Side-chain replacements in a minibinder against a DUF1652 protein

The site posed a problem of mixed chemistry. Along a helical stretch, exposed hydrophobic side chains sat among acidic and basic ones, while neighbouring loops offered methionines, prolines, aromatic rings and backbone polar groups. A binder had to cover the nonpolar surface without burying charges or hydrogen-bonding groups unpartnered.

The target was a DUF1652 domain-containing protein from Pseudomonadaceae: MATPSFTLDEAMSIASQAFLPYRCVTLPHAEDASFAMHIHDDTDREILSVPHVARSQYCDPVRLAGMLEQARLDLSKDGYSLLPWSMPFQPDLVFVNH

The starting design was a 93-residue minibinder: SLAARANRTLARQMATLRVLRWQANHGRVDLADVQDLQGAFRKFARKAKRAGRRLAYLQPHEDHFQARLDALYVEAQRQDRELRRAGLTRRRQ

A model of the two together, with the target as the first chain:
């Protein structure tokens, strides 16, 4: 079973859209091909921070989806209301994601 | 904590759902695997309901998961019927 790998840019793009209506800022770290993500509420207060998302975590669509879904559940536990979301999913993972 | 464990459990079931949906999209989903996930989710949902307000925040996530699981089940049933109707060969390992 062949599974495509995400690039850093693809993973950052997906992550940035996973926490609507809240703003998620993604920041690449070229040294180790990782990124950070920081989610802010509507008053621009940081409500969740993941300082290091490693390539091994994001290159696998299953692992990236799991990390993002876990983060969404953690925010909901803290009282934040998120729009419905699931990992964009197509044969060969051709994405149209906003 | 109760919430942390519940979050991890649901996240694992979400990951399983994604794998099964990928298999369905490639014509390879096993109906028994989907039924196993349905059973696991029903057990999870009962426990979450018994926990009351402590896990009430999960309800929108459970509802979304259930909708995706239902759609997957319909497709898995369709693939299973096609396999049985074909009768000539079982899928080989």
């Amino acid at each position: 079973m062949a599974t495509p790998s995400f690039t850093l840019d693809e993973a950052m793009s997906i992550a940035s859209q996973a926490f609507l209506p809240y703003r998620c800022v993604t920041l690449p770290h070229a040294e180790d091909a990782s990124f950070a993500m920081h989610i802010h509420d509507d008053t621009d207060r940081e409500i969740l921070s993941v300082p290091h998302v490693a390539r091994s975590q994001y290159c696998d669509p299953v692992r990236l989806a799991g990390m993002l879904e876990q983060a969404r559940l953690d925010l909901s536990k803290d009282g934040y209301s998120l729009l419905p979301w699931s990992m964009p999913f197509q044969p060969d993972l051709v994405f149209v994601n906003h | 904590s109760l919430a942390a464990r519940a979050n991890r459990t649901l996240a694992r079931q979400m990951a399983t759902l994604r794998v099964l949906r990928w298999q369905a999209n490639h014509g390879r989903v096993d109906l028994a695997d989907v039924q196993d996930l349905q059973g696991a989710f029903r057990k999870f949902a009962r426990k979450a309901k018994r926990a009351g307000r402590r896990l009430a925040y999960l309800q929108p996530h459970e509802d979304h998961f259930q909708a995706r699981l239902d759609a997957l089940y319909v497709e898995a049933q369709r693939q299973d019927r096609e396999l049985r109707r074909a009768g000539l060969t079982r899928r080989r390992q």

Every structure and binding outcome here came from computation, and none was measured. In the starting model, binder helix 1 ran from target Lys77, past Leu73 and Glu69, to the loop residues Met87, Phe89 and Met1. Binder helix 3 added contacts through Tyr57, His61 and Arg68. Each variant was built on the running best, initially this design.

1. M14Y and Q23T both fell in binder helix 1, where Met14 lay against target Glu69 and Gln23 had no consistent partner. Predicted binding went down, and the pair was dropped. Tyr14 still met Glu69, but binder Arg21 lost its contact with target Phe89. The bulkier ring may have disturbed the seating of the helix, although neither replacement was tested alone.

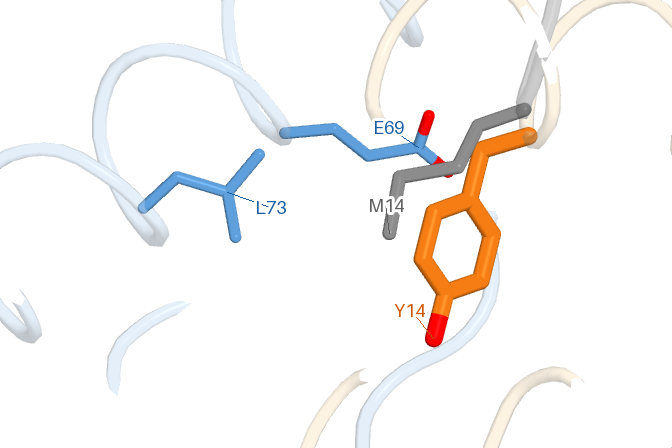
M14Y near target Glu69 and Leu73, with the old side chain gray, the new one orange and target residues blue. Here and below, any dashes link polar atoms that lie close in one sampled model; only those that persist from model to model count as bonds in the text.

2. Y57T and H61E changed helix 3. Binder Tyr57 had rested on target Ser76 and Lys77, while His61 touched Leu73 and Ser76 and hydrogen-bonded to the latter. The modelled hold on the target became far looser. No reliable bound arrangement emerged. Removing both rings plausibly stripped this helix of much of its contact surface.

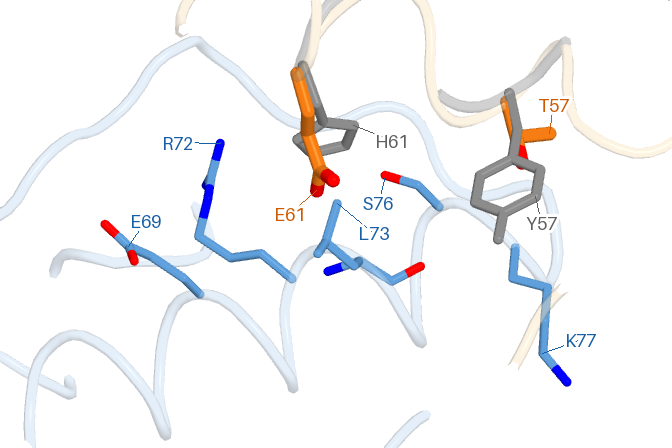
H61E and Y57T overlaid on the earlier pose, near target Leu73, Ser76 and Lys77.

3. H61D alone replaced the binder histidine that bridged target Leu73 and Ser76. The variant was classed as strongly affinity-reducing in the prediction. It could not be placed with confidence. Aspartate is shorter, charged and ringless, so it probably could not both cover the leucine and reach the serine as histidine had.

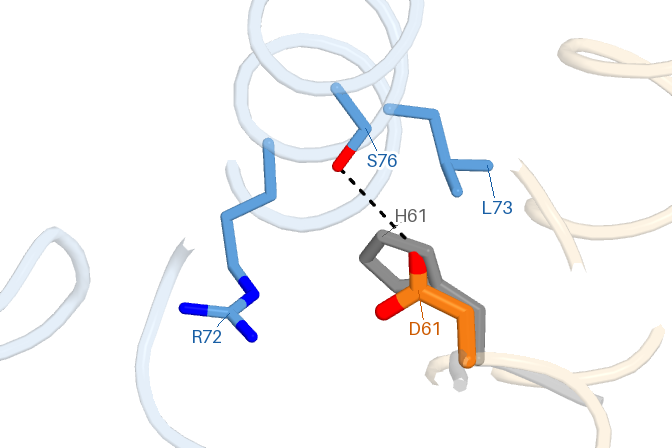
H61D beside target Arg72, Leu73 and Ser76.

4. M14H and H61F altered the binder's methionine on target Glu69 and its histidine on Leu73 and Ser76. Computed affinity turned out much lower. There was no dependable complex to inspect. Phenylalanine retains a ring but cannot supply the hydrogen bond to Ser76, a possible explanation, though His14 could also have contributed.

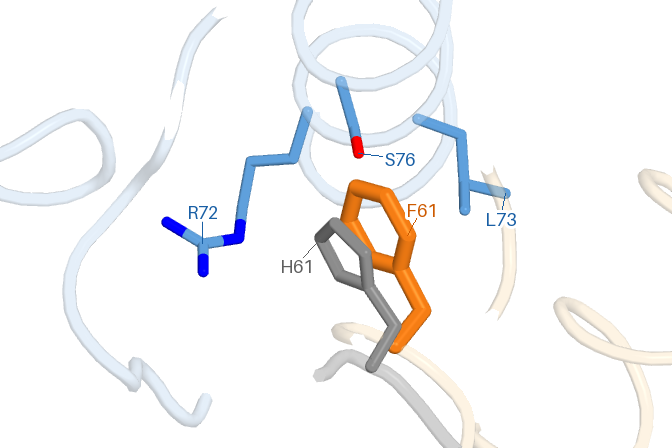
H61F beside target Arg72, Leu73 and Ser76.

5. R21V replaced the helix 1 arginine lying on target Phe89, and Y57W enlarged the helix 3 ring over target Ser76 and Lys77. Bearing both, the binder was predicted to bind less strongly. It settled differently, with Val21 against target Asp92 and Leu93 and Trp57 additionally reaching Leu73. Binder Arg68 gained a salt bridge to target Glu69, but binder Asn7, Arg18 and Trp22 lost, respectively, a backbone hydrogen bond to Leu73 and contacts with Met87 and Met1. The gains apparently did not repay these losses along helix 1.

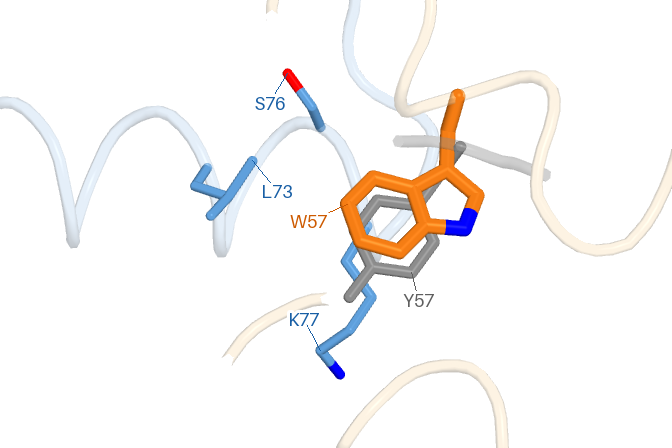
Y57W with target Leu73, Ser76 and Lys77.

6. A11N and M14K sat about a turn apart in helix 1. Binder Ala11 had only grazed target Glu69, Gln70 and Leu73, and Met14 lay on Glu69. Carrying these replacements, the binder was expected to bind far worse than the running best. Its position was uncertain, so no salt bridge from Lys14 to Glu69 could be established. Crowding at position 11 or loss of methionine's nonpolar surface could have been responsible.

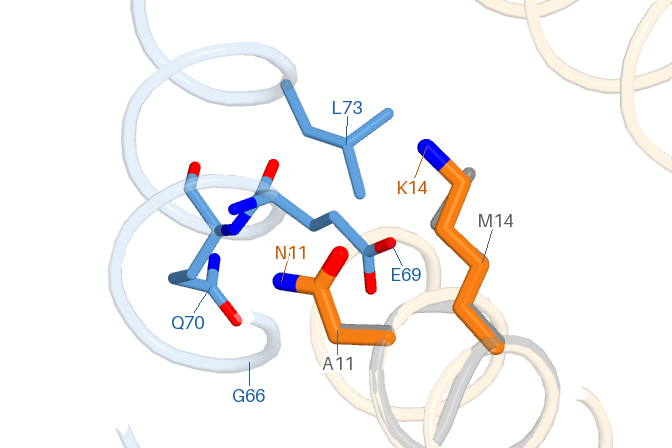
A11N and M14K overlaid on the earlier pose, near target Gly66, Glu69, Gln70 and Leu73.

7. A11E and L58P replaced two binder residues in light contact with target Leu73, with Ala11 also close to Glu69 and Gln70. Predicted binding went down sharply. No convincing complex formed. Glu11 would have brought bulk and a like charge toward Glu69, while proline, lacking a backbone amide hydrogen, could have distorted helix 3. Either might have sufficed.

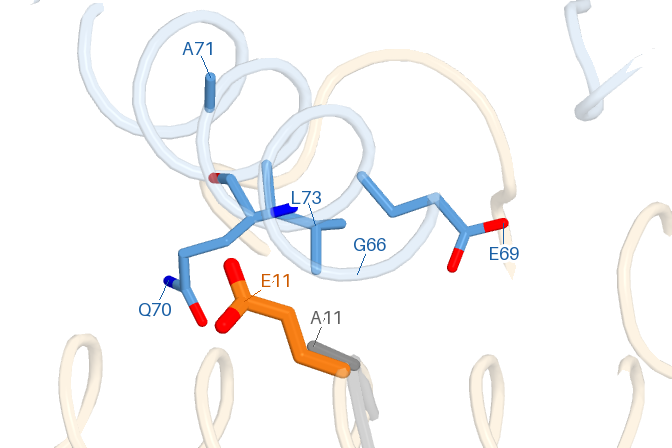
A11E superimposed on the earlier pose, near target Glu69, Gln70 and Leu73.

8. A11Q and L58M put neutral side chains at the same two binder positions bordering target Leu73. The computed hold was far looser. Again the binder found no well-defined position. Both residues suit helices, so neither added charge nor proline was needed for such a loss. Three paired variants now suggested limited room at position 11, without isolating it.

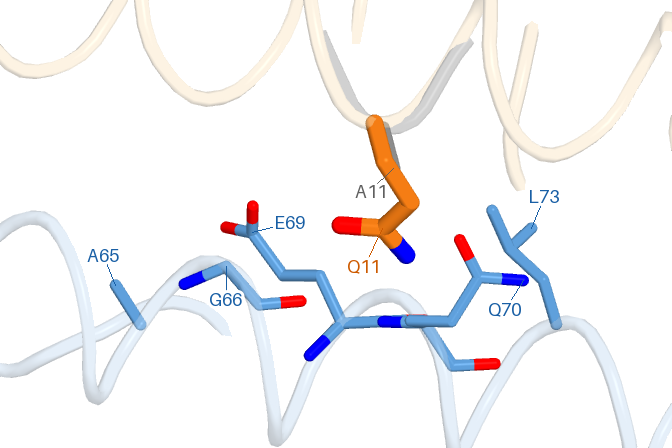
A11Q superimposed on the earlier pose, near target Gly66, Glu69, Gln70 and Leu73.

9. Q23Y in binder helix 1 and R28E in the following loop replaced residues with no persistent target contact. The prediction classed the pair as affinity-enhancing, and it became the running best. Neither new side chain engaged the target steadily. The binder shifted, losing the hydrogen bond from Asn7 to the backbone of target Leu73, along with the contacts of Leu10 with Leu73 and Arg18 with Met87. The contacts did not explain the gain.

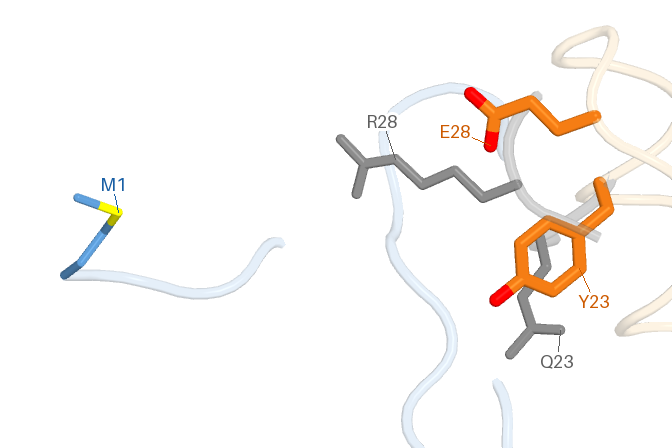
Q23Y and R28E shown with target Met1.

10. N7E and M14F changed helix 1, where binder Asn7 touched target Leu73 and Met14 touched Glu69. Predicted affinity turned out much lower than for the running best. The bound geometry was unresolved. Glu7 may have been repelled by nearby target Asp74, and a rigid phenylalanine may have fitted less easily than flexible methionine.

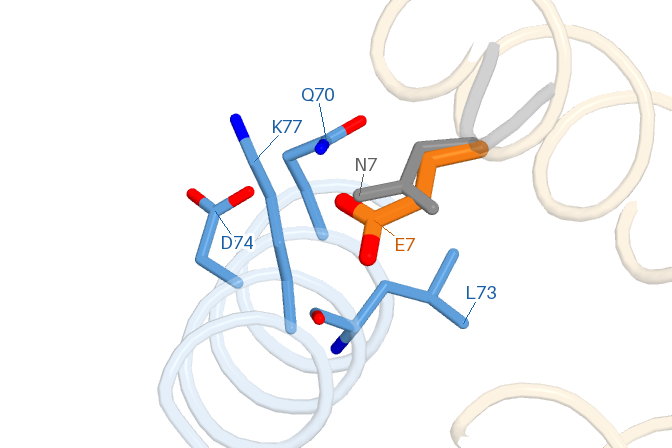
N7E placed on the earlier pose, near target Gln70, Leu73, Asp74 and Lys77.

11. R18L and Y57Q affected both contacting helices. Binder Arg18 had lain on target Ala65 and formed a salt bridge with Glu69, while Tyr57 covered Ser76 and Lys77. With this pair, the binder was modelled as binding far less strongly. No trustworthy pose remained. Leucine could not keep the salt bridge and glutamine lacked tyrosine's broad face, so two anchors may have weakened together.

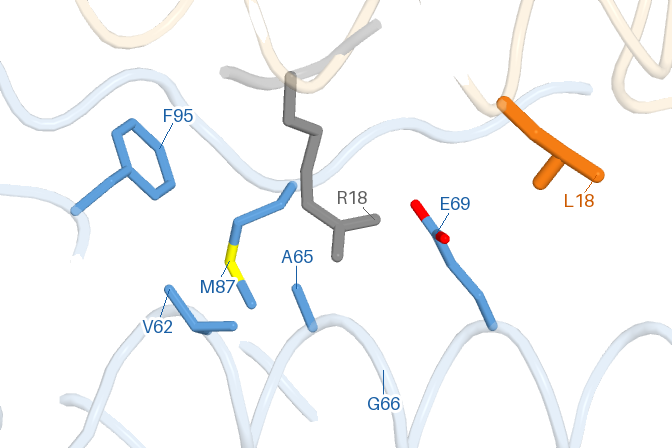
R18L placed on the earlier pose, near target Val62, Ala65, Glu69 and Met87.

12. M14K and N25E replaced the binder methionine on target Glu69 and a helix 1 asparagine that brushed target Phe89. Carrying them, the binder was predicted to bind much worse than the running best. Its placement was too uncertain to assign contacts. Lysine at position 14 had now accompanied two large losses, suggesting that an opposite charge near Glu69 was no easy substitute for methionine, though Glu25 beside a phenyl ring may also have been costly.

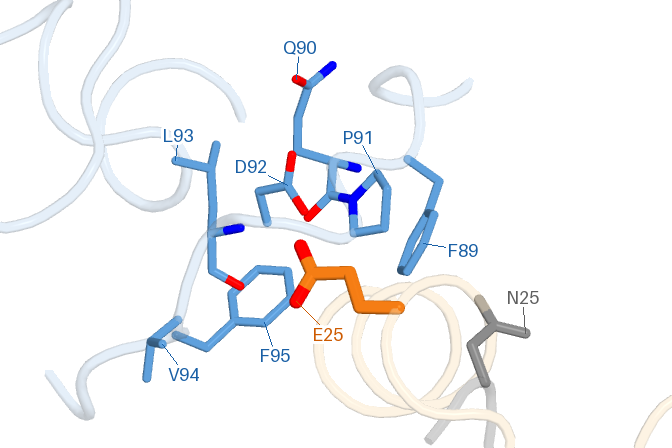
N25E overlaid on the earlier pose, alongside target residues Phe89 through Phe95.

13. R68T replaced the helix 3 arginine that hydrogen-bonded to target Ser86. Binding went down in the prediction. Binder Thr68 made no lasting target contact, probably because it was too short to reach the loop. Whether the missing hydrogen bond itself caused the decline was unclear.

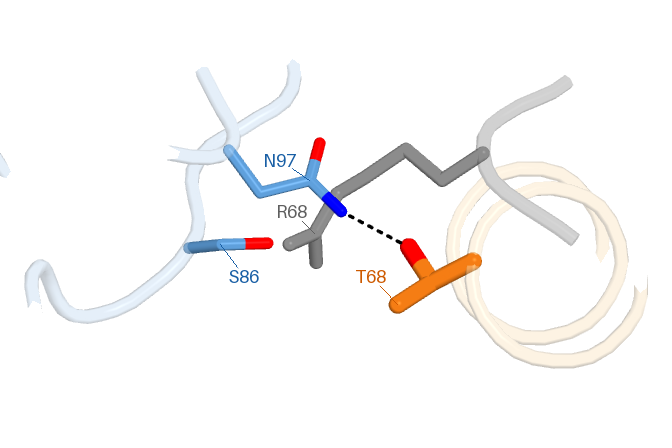
R68T with target Ser86 and Asn97.

14. R68Q put glutamine in place of the same binder arginine, the partner of target Ser86. The modelled hold was looser. Gln68 kept a hydrogen bond to Ser86, so that bond alone did not account for arginine's advantage over glutamine and threonine. Length or charge might have mattered, but the contacts left the question open.

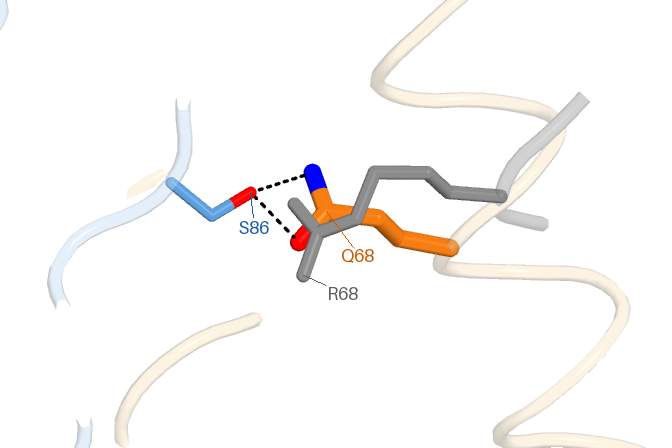
R68Q with target Ser86.

15. V19L changed a helix 1 valine with no regular target partner, and R68E changed the binder arginine bonded to target Ser86. The variant was classed as affinity-enhancing by computation, and both replacements entered the running best. Leu19 reached target Val62 and Phe89, while Glu68 had no stable contact. In the shifted pose, binder Leu10 regained target Leu73 and Ala11 settled against Glu69 and Gln70. Binder Arg18 lost Ala65 and its Glu69 salt bridge, and His61 lost a contact with target Arg72. Leucine's added nonpolar reach was a plausible source of the gain, but its effect was not separated from the charge reversal.

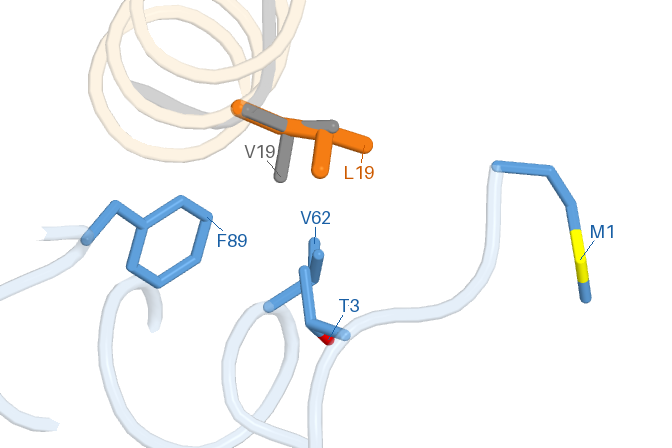
V19L with the old binder superimposed on the new pose, near target Met1, Thr3, Val62 and Phe89.

16. H61D was made in the new running best, where binder His61 still touched target Leu73 and hydrogen-bonded to Ser76. Computed affinity turned out far lower. The binder moved, and Asp61 retained Leu73 but lost Ser76 entirely. The same single replacement had been costly in two backgrounds, supporting the inference that this spot suited histidine's combination of reach, ring and hydrogen bonding.

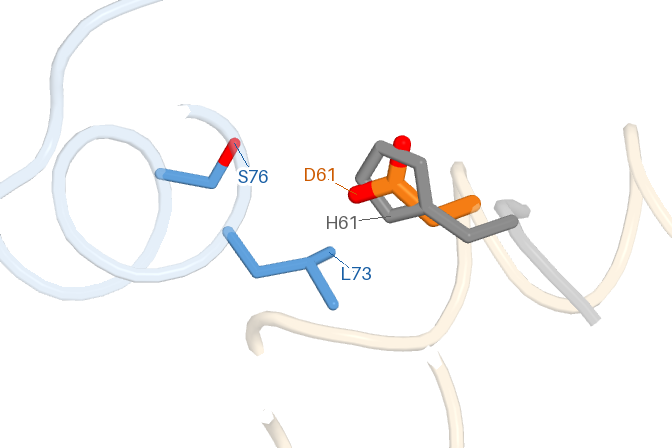
H61D with target Leu73 and Ser76.

17. A11G and H26F both lay in helix 1. Binder Ala11 now rested on target Glu69 and Gln70, whereas His26 only skimmed Gln90. Bearing both, the binder was expected to bind less strongly. Gly11 made just a glancing contact with target Leu73, and Phe26 met Met1 and Phe95. A shift restored the Arg18 and His61 contacts lost in variant 15, but pulled binder Leu10 and Met14 off target Leu73 and Ala15 off Ala65. Losing alanine's methyl group and helix preference may have outweighed the new aromatic contacts, or Phe26 may itself have displaced the helix.

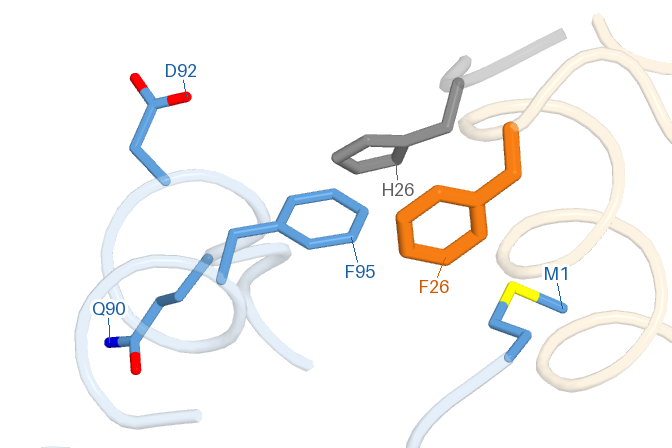
H26F with target Met1, Gln90, Asp92 and Phe95.

18. R18W replaced the helix 1 arginine, which by then lay along target Ser86, Met87 and Phe89 without a salt bridge. Carrying it, the binder was predicted to bind better than the running best, and the replacement was kept. Trp18 contacted target Thr3, Pro61, Val62, Met87 and Phe89, with hydrogen bonding to the backbone of Met87 and Pro88. Binder Ala15 moved from target Ala65 to Val62, Arg21 regained Phe89, and Trp22 bonded to the Met1 backbone, while Leu19 left Phe89 and Tyr23 lost a contact with Met1. The indole probably suited this largely nonpolar hollow because it could fill it while offering an NH to the backbone.

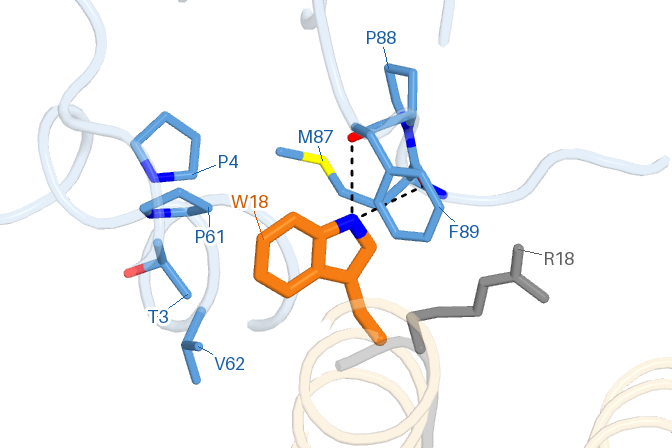
R18W among target Thr3, Pro61, Val62, Met87, Pro88 and Phe89.

The overall best design carried R18W, V19L, Q23Y, R28E and R68E, and was predicted to bind far better than the start: SLAARANRTLARQMATLWLLRWYANHGEVDLADVQDLQGAFRKFARKAKRAGRRLAYLQPHEDHFQAELDALYVEAQRQDRELRRAGLTRRRQ

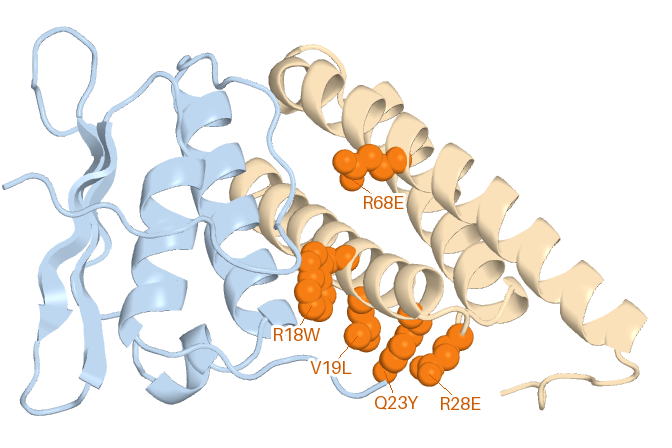
The final complex, with the target pale blue, the binder pale orange and side chains that differ from the start as orange spheres.

The predictions favored a binder that engaged both the target's helical face and its loops. Around target Val62, Met87 and Phe89, they preferred large nonpolar side chains, most clearly tryptophan at binder position 18, with Leu19 and Trp22 alongside. At target Leu73, Ser76 and Lys77, they favored binder His61 for its ring and hydrogen bond and, on evidence from paired replacements, Tyr57. Along helix 1, neutral Asn7 by target Asp74, small Ala11 against Glu69 and Gln70, and flexible Met14 on Glu69 were best retained, though these too were changed only in pairs. Binder Glu28 and Glu68 hydrogen-bonded to the target's Met1 backbone and Ser86, respectively, in the confidently modelled final interface, but their separate value, like that of Leu19 and Tyr23, remained unknown.

The predictions disfavored aspartate at binder position 61, threonine or glutamine in place of Arg68, and every variant that altered Ala11, Met14 or Tyr57. Added contacts did not help when others along helix 1 were lost in variants 5 and 17, whereas the salt bridge to target Glu69 appeared dispensable in a pose with broader nonpolar contact.